A binder for this site must solve two chemical problems at once: pairing with positively charged arginines and covering the nonpolar side chains beside them. The target is a MerR-type helix-turn-helix domain protein from Actinomycetes.

Target sequence: MRPEKKGDPVTSSHVPLRSQRGVYGISVTSELTGIGPQTLRLYERRGLITPTRTGGGTRRYSEDDVARLQKITELVAAGVNLIGIGQILQLEAENAVLAARNAELEQLVRSGVPDRA

Starting minibinder: SNAAFRRKNFRSPEEAISFFLDHIAGDDDGESSEEEEDAFLDYLQRNFDGGALPIFFEALRRKEEEAAE

Computed backbone of the complex, before any changes:
Amino acid sequence: MRPEKKGDPVTSSHVPLRSQRGVYGISVTSELTGIGPQTLRLYERRGLITPTRTGGGTRRYSEDDVARLQKITELVAAGVNLIGIGQILQLEAENAVLAARNAELEQLVRSGVPDRA
Amino acid sequence: SNAAFRRKNFRSPEEAISFFLDHIAGDDDGESSEEEEDAFLDYLQRNFDGGALPIFFEALRRKEEEAAE
């Protein structure tokens, strides 16, 4: 079964989020982050970022990649090694998800809990 | 393998980084130099503390800027 697409743009809910889409080339990303292009390639080889590639093979960095790179710079400056940086970034992402869920649940409790007094 | 930087007795991360950039990465043989970068990075992290990374990355950035001029 195939849905009818009259007048709609080619994009649909199956495309990645905009913050995940590769937008910036390596030179622009280097300018935005202060990280040299050789170091950007090194971070990719180490698995700290995963830019997408165009049909011509050119790297494209997403908005999420740029934010991640800025955090990597902070952790490098703090003296953390690259394995530790990867672990910290993973834990911070998990913490942010949990904090958002806690905030949502707290809002539900406040709005939905009857006053028993 | 038997990488040249492992046979040197470096007194500081700055000395080790300068040696690597001048003698190992200087030819810019492309993809084979990336393997040597990774090996040197592991050596650097094993033999010096975490403060060596910002020194290494700044030196890489400066070398790139010099080559572009």

All structures and outcomes here are computational predictions, untested by experiment.

At the start, the binder's second helix sets acidic side chains against target Arg45 and Arg46, while its third lies along target residues including Thr39, Tyr43, Val76 and Leu82. Each mutant is made from, and compared with, the current lead, initially the starting design. Mutations are always in the binder.

## Mutant 1

Q: Binder Glu37 hydrogen-bonds to target Gln38 and pairs with Arg45; Asp29 has no steady contact. Is D29E/E37L expected to keep, gain or lose binding?

A: It is likely to gain binding, and becomes the current lead. Leu37 packs against target Leu42, and binder Leu60 reaches target Gln38, although binder Phe57 leaves Leu42. Nonpolar packing may outweigh the lost polar bonds, but the accompanying D29E, which adds no contact, could also contribute.

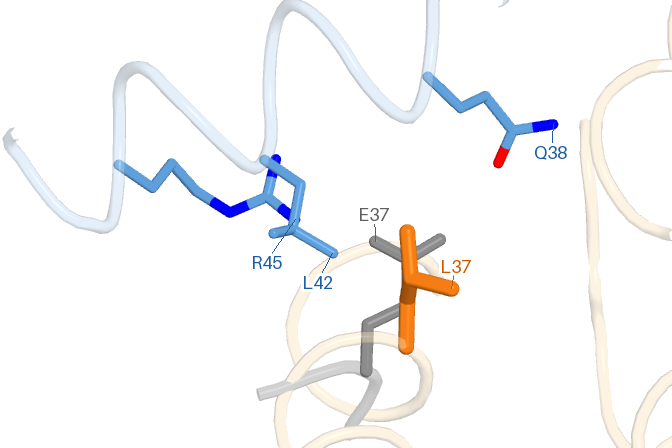
E37L beside target Gln38, Leu42 and Arg45, with the old side chain gray, the new one orange and target residues blue. Dashes in these pictures mark polar contacts in a single prediction; the description keeps to bonds found in a majority of the models.

## Mutant 2

Q: Binder Leu37 touches target Leu42, binder Asp38 bonds to Arg45 and Arg46, binder Arg61 touches Gly36, and binder Glu64 hydrogen-bonds to Gln38. Is L37M/D38S/R61E/E64S expected to increase affinity?

A: No; a large decrease is expected. No reliable bound arrangement emerges. The serines may be too short to maintain the acids' bonds, though no mutation is isolated.

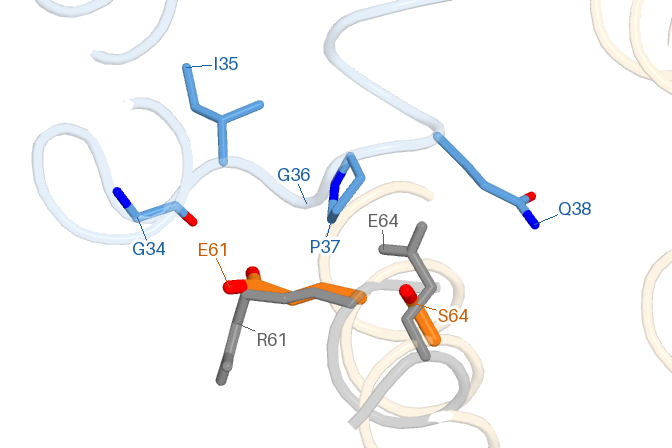
R61E/E64S beside target Gly36, Pro37 and Gln38.

## Mutant 3

Q: Binder Glu34 pairs with target Arg41 and Arg45, and binder Arg61 rests on Gly36. Is E34D/R61Q predicted to bind worse than the current lead?

A: Yes, it is modelled as worse. The binder shifts: Asp34 pairs with target Arg53 and Arg59, Gln61 hydrogen-bonds to target Thr39, and binder Leu37 leaves Leu42. The shorter acid may favor a placement that sacrifices packing.

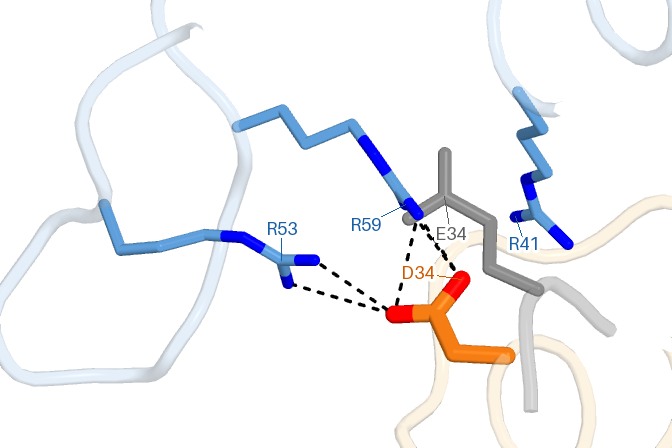
E34D, old and new binders overlaid, with target Arg41, Arg53 and Arg59.

## Mutant 4

Q: Binder Leu53 packs against target Asn81 and Leu82, while binder Glu34 pairs with Arg41 and Arg45. Does E34R/L53F strengthen the predicted hold?

A: No, predicted binding gets much weaker, and the binder's placement is uncertain. The new arginine probably repels the target's arginines, and the ring may fit poorly where leucine sat.

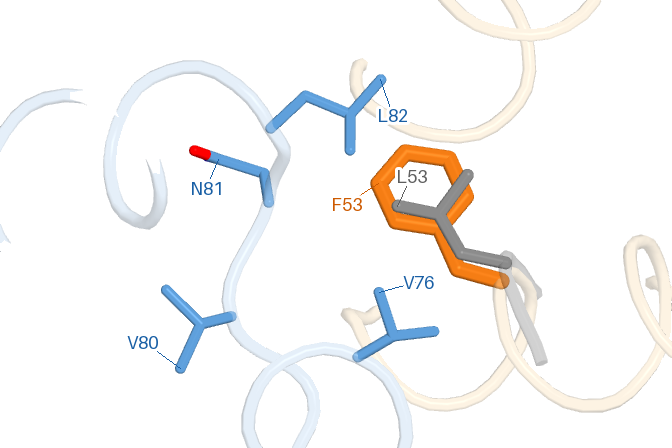
L53F beside target Val76, Asn81 and Leu82.

## Mutant 5

Q: Binder Phe57 contacts target Thr39, Tyr43 and Val76. On the same binder helix, Leu53 touches target Asn81 and Leu82, Arg61 touches Gly36, and Glu64 bonds to Gln38. Should L53M/F57N/R61Q/E64T keep, gain or lose binding?

A: A large loss is likely, with no dependable model of the complex. Small, polar asparagine probably cannot replace the ring's packing, but the other mutations may share the blame.

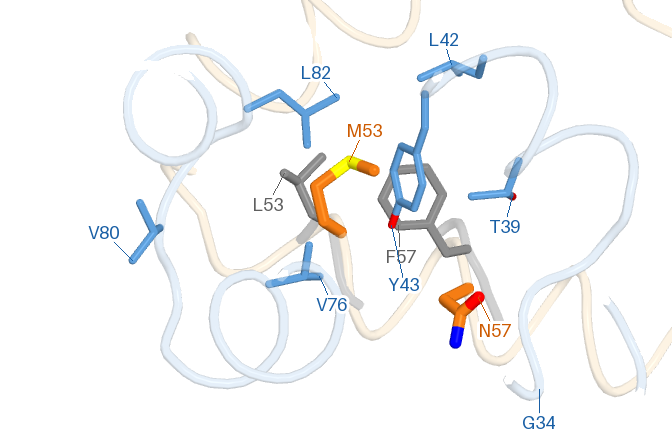
F57N/L53M, overlaid on the earlier complex, with target Tyr43, Val76 and Leu82.

## Mutant 6

Q: Binder Gln45 hydrogen-bonds to the backbone of target Leu82, which binder Leu53 also touches. Binder Glu34 pairs with Arg41 and Arg45, and binder Glu64 bonds to Gln38. Is E34D/Q45E/L53A/E64D expected to raise affinity?

A: No; a decrease is expected. The binder moves, and Asp34 again finds target Arg53 and Arg59. Asp64 bonds to target Gly36 and Thr39, Glu45 has no steady partner, and Ala53 only grazes target Arg46. Losing the grip around Leu82 plausibly contributes.

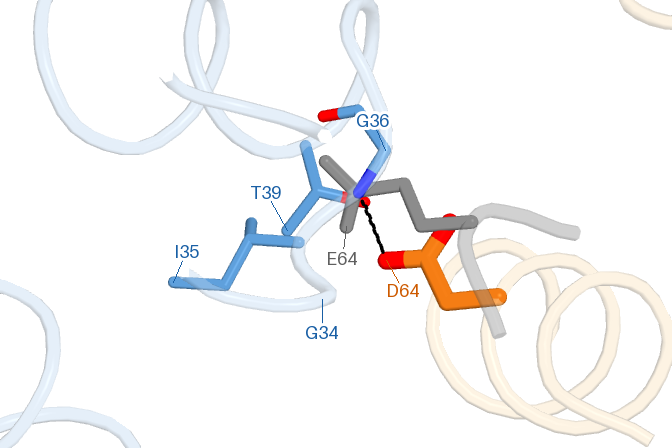
E64D, old and new binders overlaid, with target Gly36 and Thr39.

## Mutant 7

Q: Binder Glu34 pairs with target Arg41 and Arg45, and binder Gln45 touches Asn81 and bonds to Leu82. Is E34D/Q45D a worse binder in the prediction?

A: Yes, it is computed to bind worse. Asp45 merely brushes target Arg46, and Asp34 again pairs with Arg53 and Arg59. Every mutant carrying E34D shifts and makes this switch, suggesting that side-chain length matters here as well as charge.

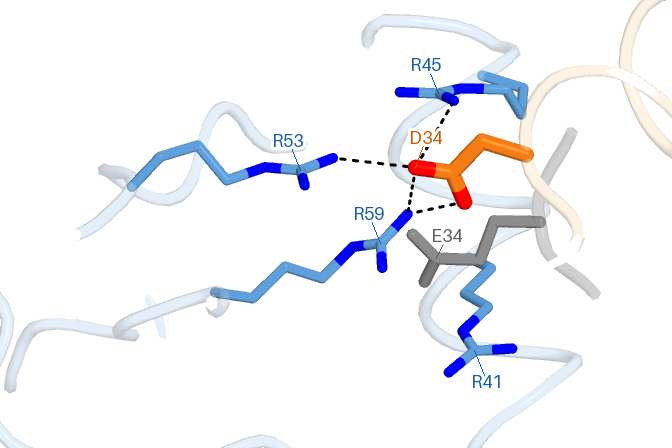
E34D, old and new binders overlaid, with target Arg41, Arg45, Arg53 and Arg59.

## Mutant 8

Q: Binder Leu41 packs against target Leu42 and Leu82, and binder Leu53 against Asn81 and Leu82. Does L41K/L53P strengthen modelled binding?

A: No, modelled binding weakens sharply, leaving no trustworthy placement. Lysine would bring positive charge to a nonpolar patch near target Arg46, and proline may distort the third helix.

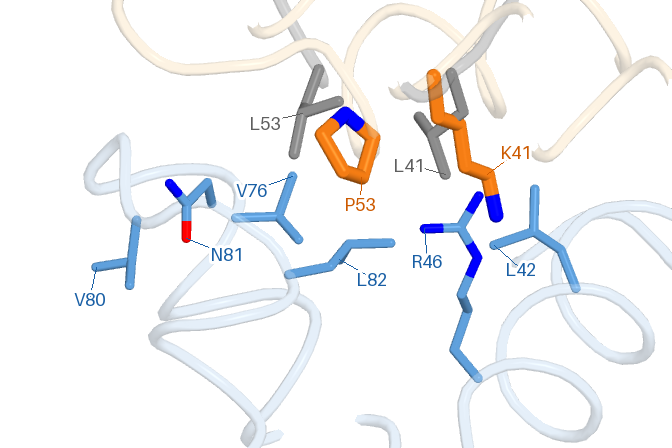
L53P/L41K, overlaid on the earlier complex, with target Leu42, Arg46 and Leu82.

## Mutant 9

Q: Binder Leu37 rests on target Leu42, and binder Leu53 on Asn81 and Leu82. Is L37I/L53Y likely to keep, gain or lose binding?

A: It is likely to lose a great deal, and no convincing complex forms. Tyrosine, like phenylalanine, may be the wrong shape at 53, while isoleucine's branching near the backbone could disturb packing at 37.

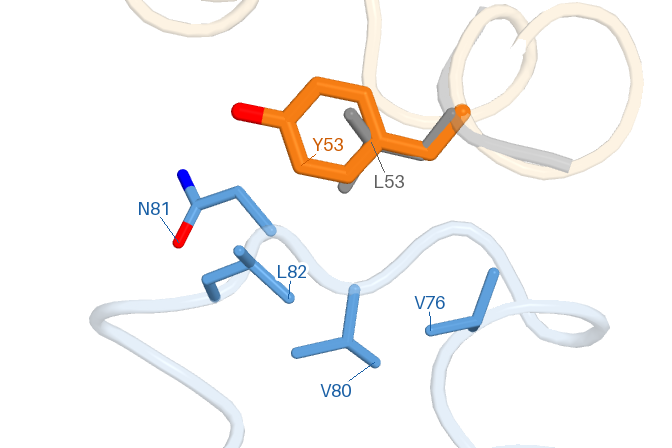
L53Y beside target Val76, Asn81 and Leu82.

## Mutant 10

Q: Binder Leu53 contacts target Asn81 and Leu82, and binder Arg61 contacts Gly36. Is the chemically conservative L53I/R61K expected to increase affinity?

A: No; a large decrease is expected. Ile53 only skims target Val76, Lys61 bonds to the backbone of target Gly34, and binder Glu34 loses Arg45. Position 53 seems to need leucine's particular shape, although R61K is not separately tested.

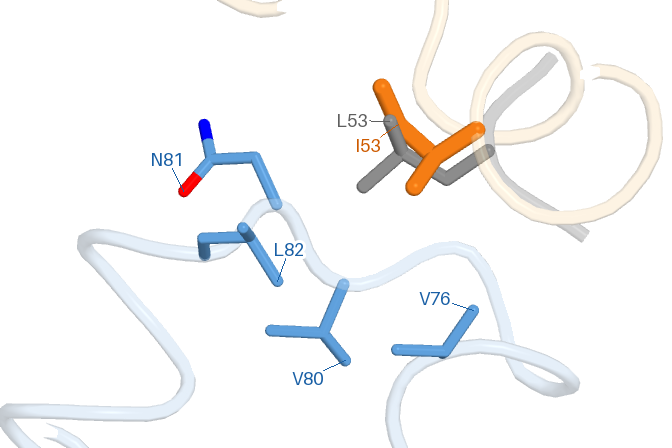
L53I beside target Val76, Asn81 and Leu82.

## Mutant 11

Q: Binder Gln45 bonds to target Leu82, and binder Phe57 sits against Thr39, Tyr43 and Val76. Is Q45W/F57Y predicted to bind worse?

A: Yes, far worse in the prediction, with no well-defined placement. Tryptophan may crowd the site and forfeit glutamine's hydrogen bond; tyrosine may bury an unpaired hydroxyl.

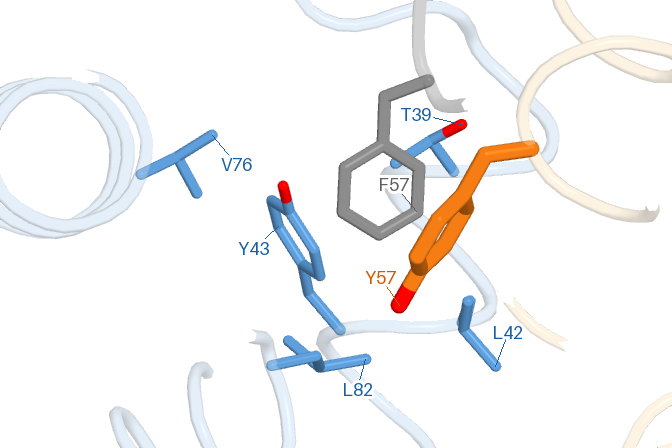
F57Y beside target Thr39, Tyr43 and Val76.

## Mutant 12

Q: Binder Asp38 bonds to target Arg45 and Arg46, and binder Gln45 to Leu82. Binder Gly50 and Gly51, where a loop enters the third helix, graze target Gly79. Does D38Y/Q45W/G50Y/G51Q tighten the predicted hold?

A: No, predicted binding gets far weaker, and the complex cannot be modelled with confidence. Removing an acid while adding so much bulk probably spoils both charge pairing and fit.

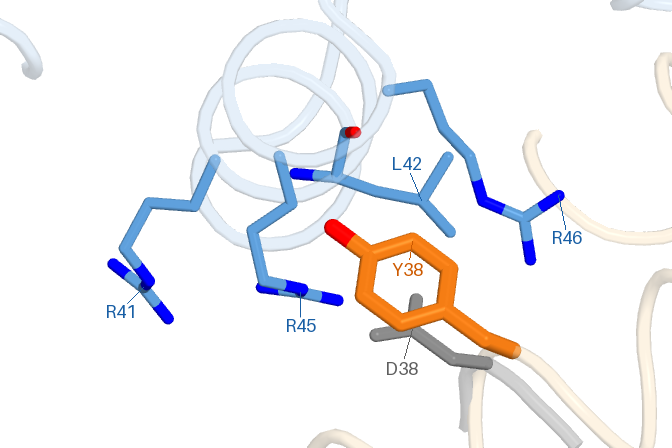
D38Y, overlaid on the earlier complex, with target Leu42, Arg45 and Arg46.

## Mutant 13

Q: Binder Phe57 covers target Thr39, Tyr43 and Val76, and binder Leu60 leans on Gln38. Should F57M/L60H keep, gain or lose binding?

A: A heavy loss is likely, with no reliable docking. Together with the asparagine and tyrosine mutants, this suggests that 57 prefers a flat, wholly nonpolar ring, though each includes other mutations.

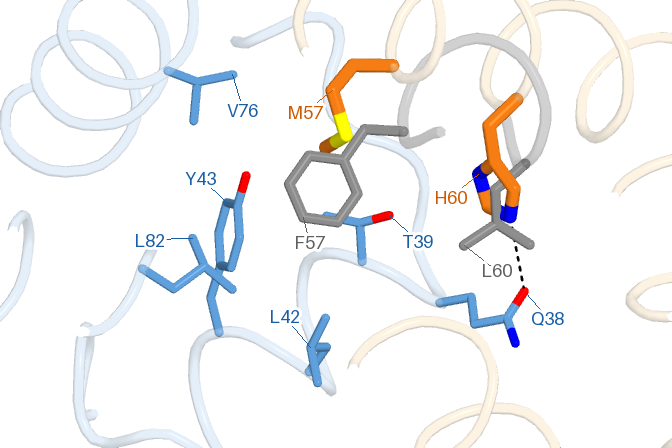
F57M/L60H beside target Gln38, Tyr43 and Val76.

## Mutant 14

Q: Binder Gly50 lightly touches target Val76 and Gly79, and binder Gly51 brushes Gly79. Is G50H/G51H expected to increase affinity?

A: No; a large decrease is expected. His50 packs against target Gly79 and His51 grazes Ala77, which does not explain the loss. The binder's turn may need glycine's flexibility at 50.

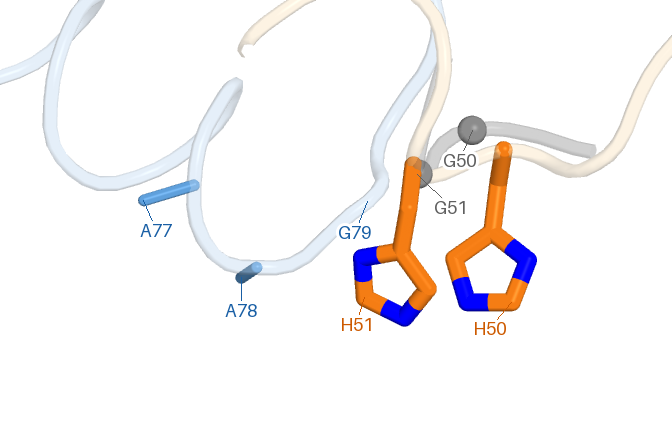
G50H/G51H beside target Ala77, Ala78 and Gly79.

## Mutant 15

Q: Binder Leu41 packs against target Leu42 and Leu82, while binder Gly51 skims Gly79. Is L41V/G51T predicted to bind worse?

A: No, it is predicted to bind better and becomes the current lead. Val41 keeps only target Leu42, and Thr51 has no steady contact. Binder Asp38 and Phe57 now touch Leu42, binder Leu37 moves to Gln38, and Asp38 loses its salt bridge to Arg45. The smaller valine may let its neighbors settle closer, but neither mutation can be credited alone.

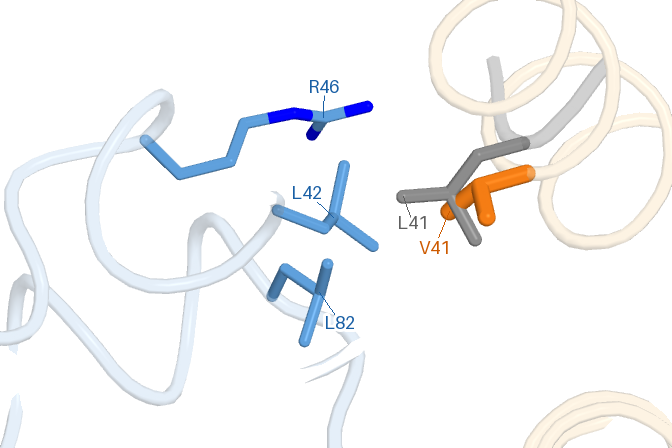
L41V beside target Leu42, Arg46 and Leu82.

## Mutant 16

Q: Binder Leu37, Leu60 and Glu64 all meet target Gln38, with Glu64 hydrogen-bonding to its backbone and side chain. Binder Glu35 grazes Arg45. Does E35Y/L37I/L60M/E64L strengthen computed binding?

A: No, computed binding falls steeply, and no credible placement remains. Leu64 cannot make glutamate's hydrogen bonds, one plausible cause among several.

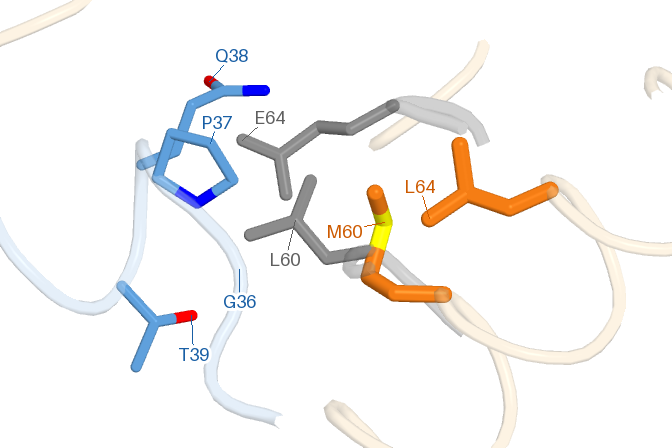
E64L/L60M, overlaid on the earlier complex, with target Gly36, Pro37 and Gln38.

## Mutant 17

Q: Binder Glu34 pairs with target Arg41, and binder Leu37 packs against Gln38. Is E34P/L37R expected to keep, gain or lose binding?

A: It is likely to lose much of its binding. Pro34 touches target Arg45 but cannot form a salt bridge. Arg37 hydrogen-bonds to target Gln38 yet lies close to Arg45, so repulsion probably adds to the cost.

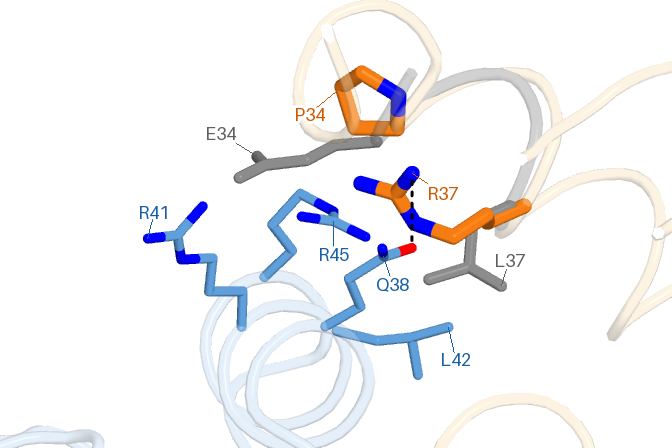
L37R/E34P beside target Gln38, Arg41 and Arg45.

## Mutant 18

Q: Binder Ala4, Asn9 and Gly26 lie in loops without steady target contact, and binder Glu35 brushes target Arg45. Is A4S/N9P/G26R/E35R expected to increase affinity?

A: Yes, an increase is expected, and it becomes the current lead. Arg26 grazes target Gln38; the other new residues make no steady contact. Binder Leu37 regains target Leu42, which binder Asp38 and Phe57 leave, and Asp38 switches its salt bridge from Arg46 to Arg45. The contacts do not explain the gain, which may come indirectly through the binder's fold.

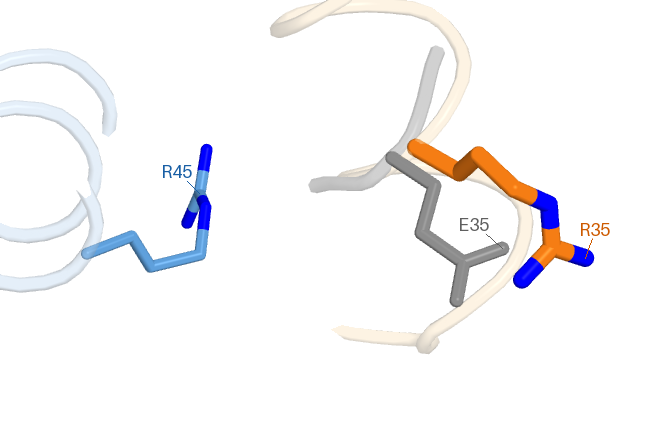
E35R beside target Arg45.

## What the target wants

The best design is mutant 18, carrying A4S/N9P/G26R/D29E/E35R/E37L/L41V/G51T. It is predicted to bind far better than the start, with a confidently modelled interface.

Final sequence: SNASFRRKPFRSPEEAISFFLDHIARDDEGESSERELDAFVDYLQRNFDGTALPIFFEALRRKEEEAAE

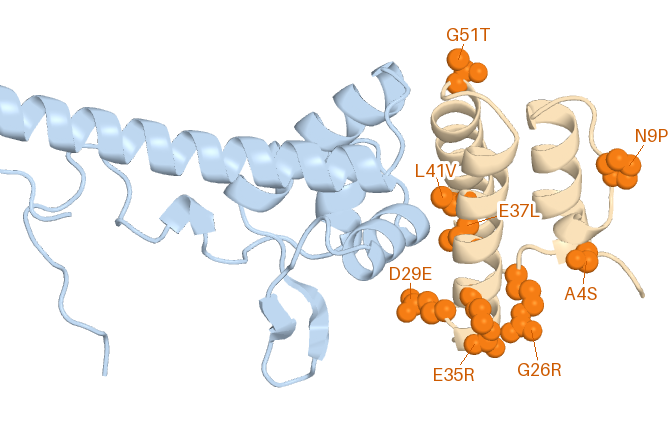
The final complex, with the target pale blue, the binder pale orange and side chains that differ from the start as orange spheres.

The predictions favor acids facing the target's arginines: binder Glu29 and Glu34 at Arg41, binder Glu34 and Asp38 at Arg45, and binder Asp42 at Arg46. Between these charges, binder Leu37 and Val41 cover target Leu42.

On the third helix, they favor binder Leu53 against target Val76 and Leu82, Pro54 against Val76 and Ala77, and Phe57 against Thr39, Tyr43 and Val76. Binder Leu60 packs on target Gln38, and binder Arg61 lies over Gly34 and Gly36. Hydrogen bonds secure the edges, from binder Gln45 to the backbone of target Leu82 and from binder Glu64 to target Gln38.

The predictions disfavor aspartate at binder position 34, positive charge at 34, 37 or 41, bulky rings at 45 or 50, and every replacement tried for Leu53, Phe57, Arg61 or Glu64. Because mutations always came in combination, these preferences remain inferences.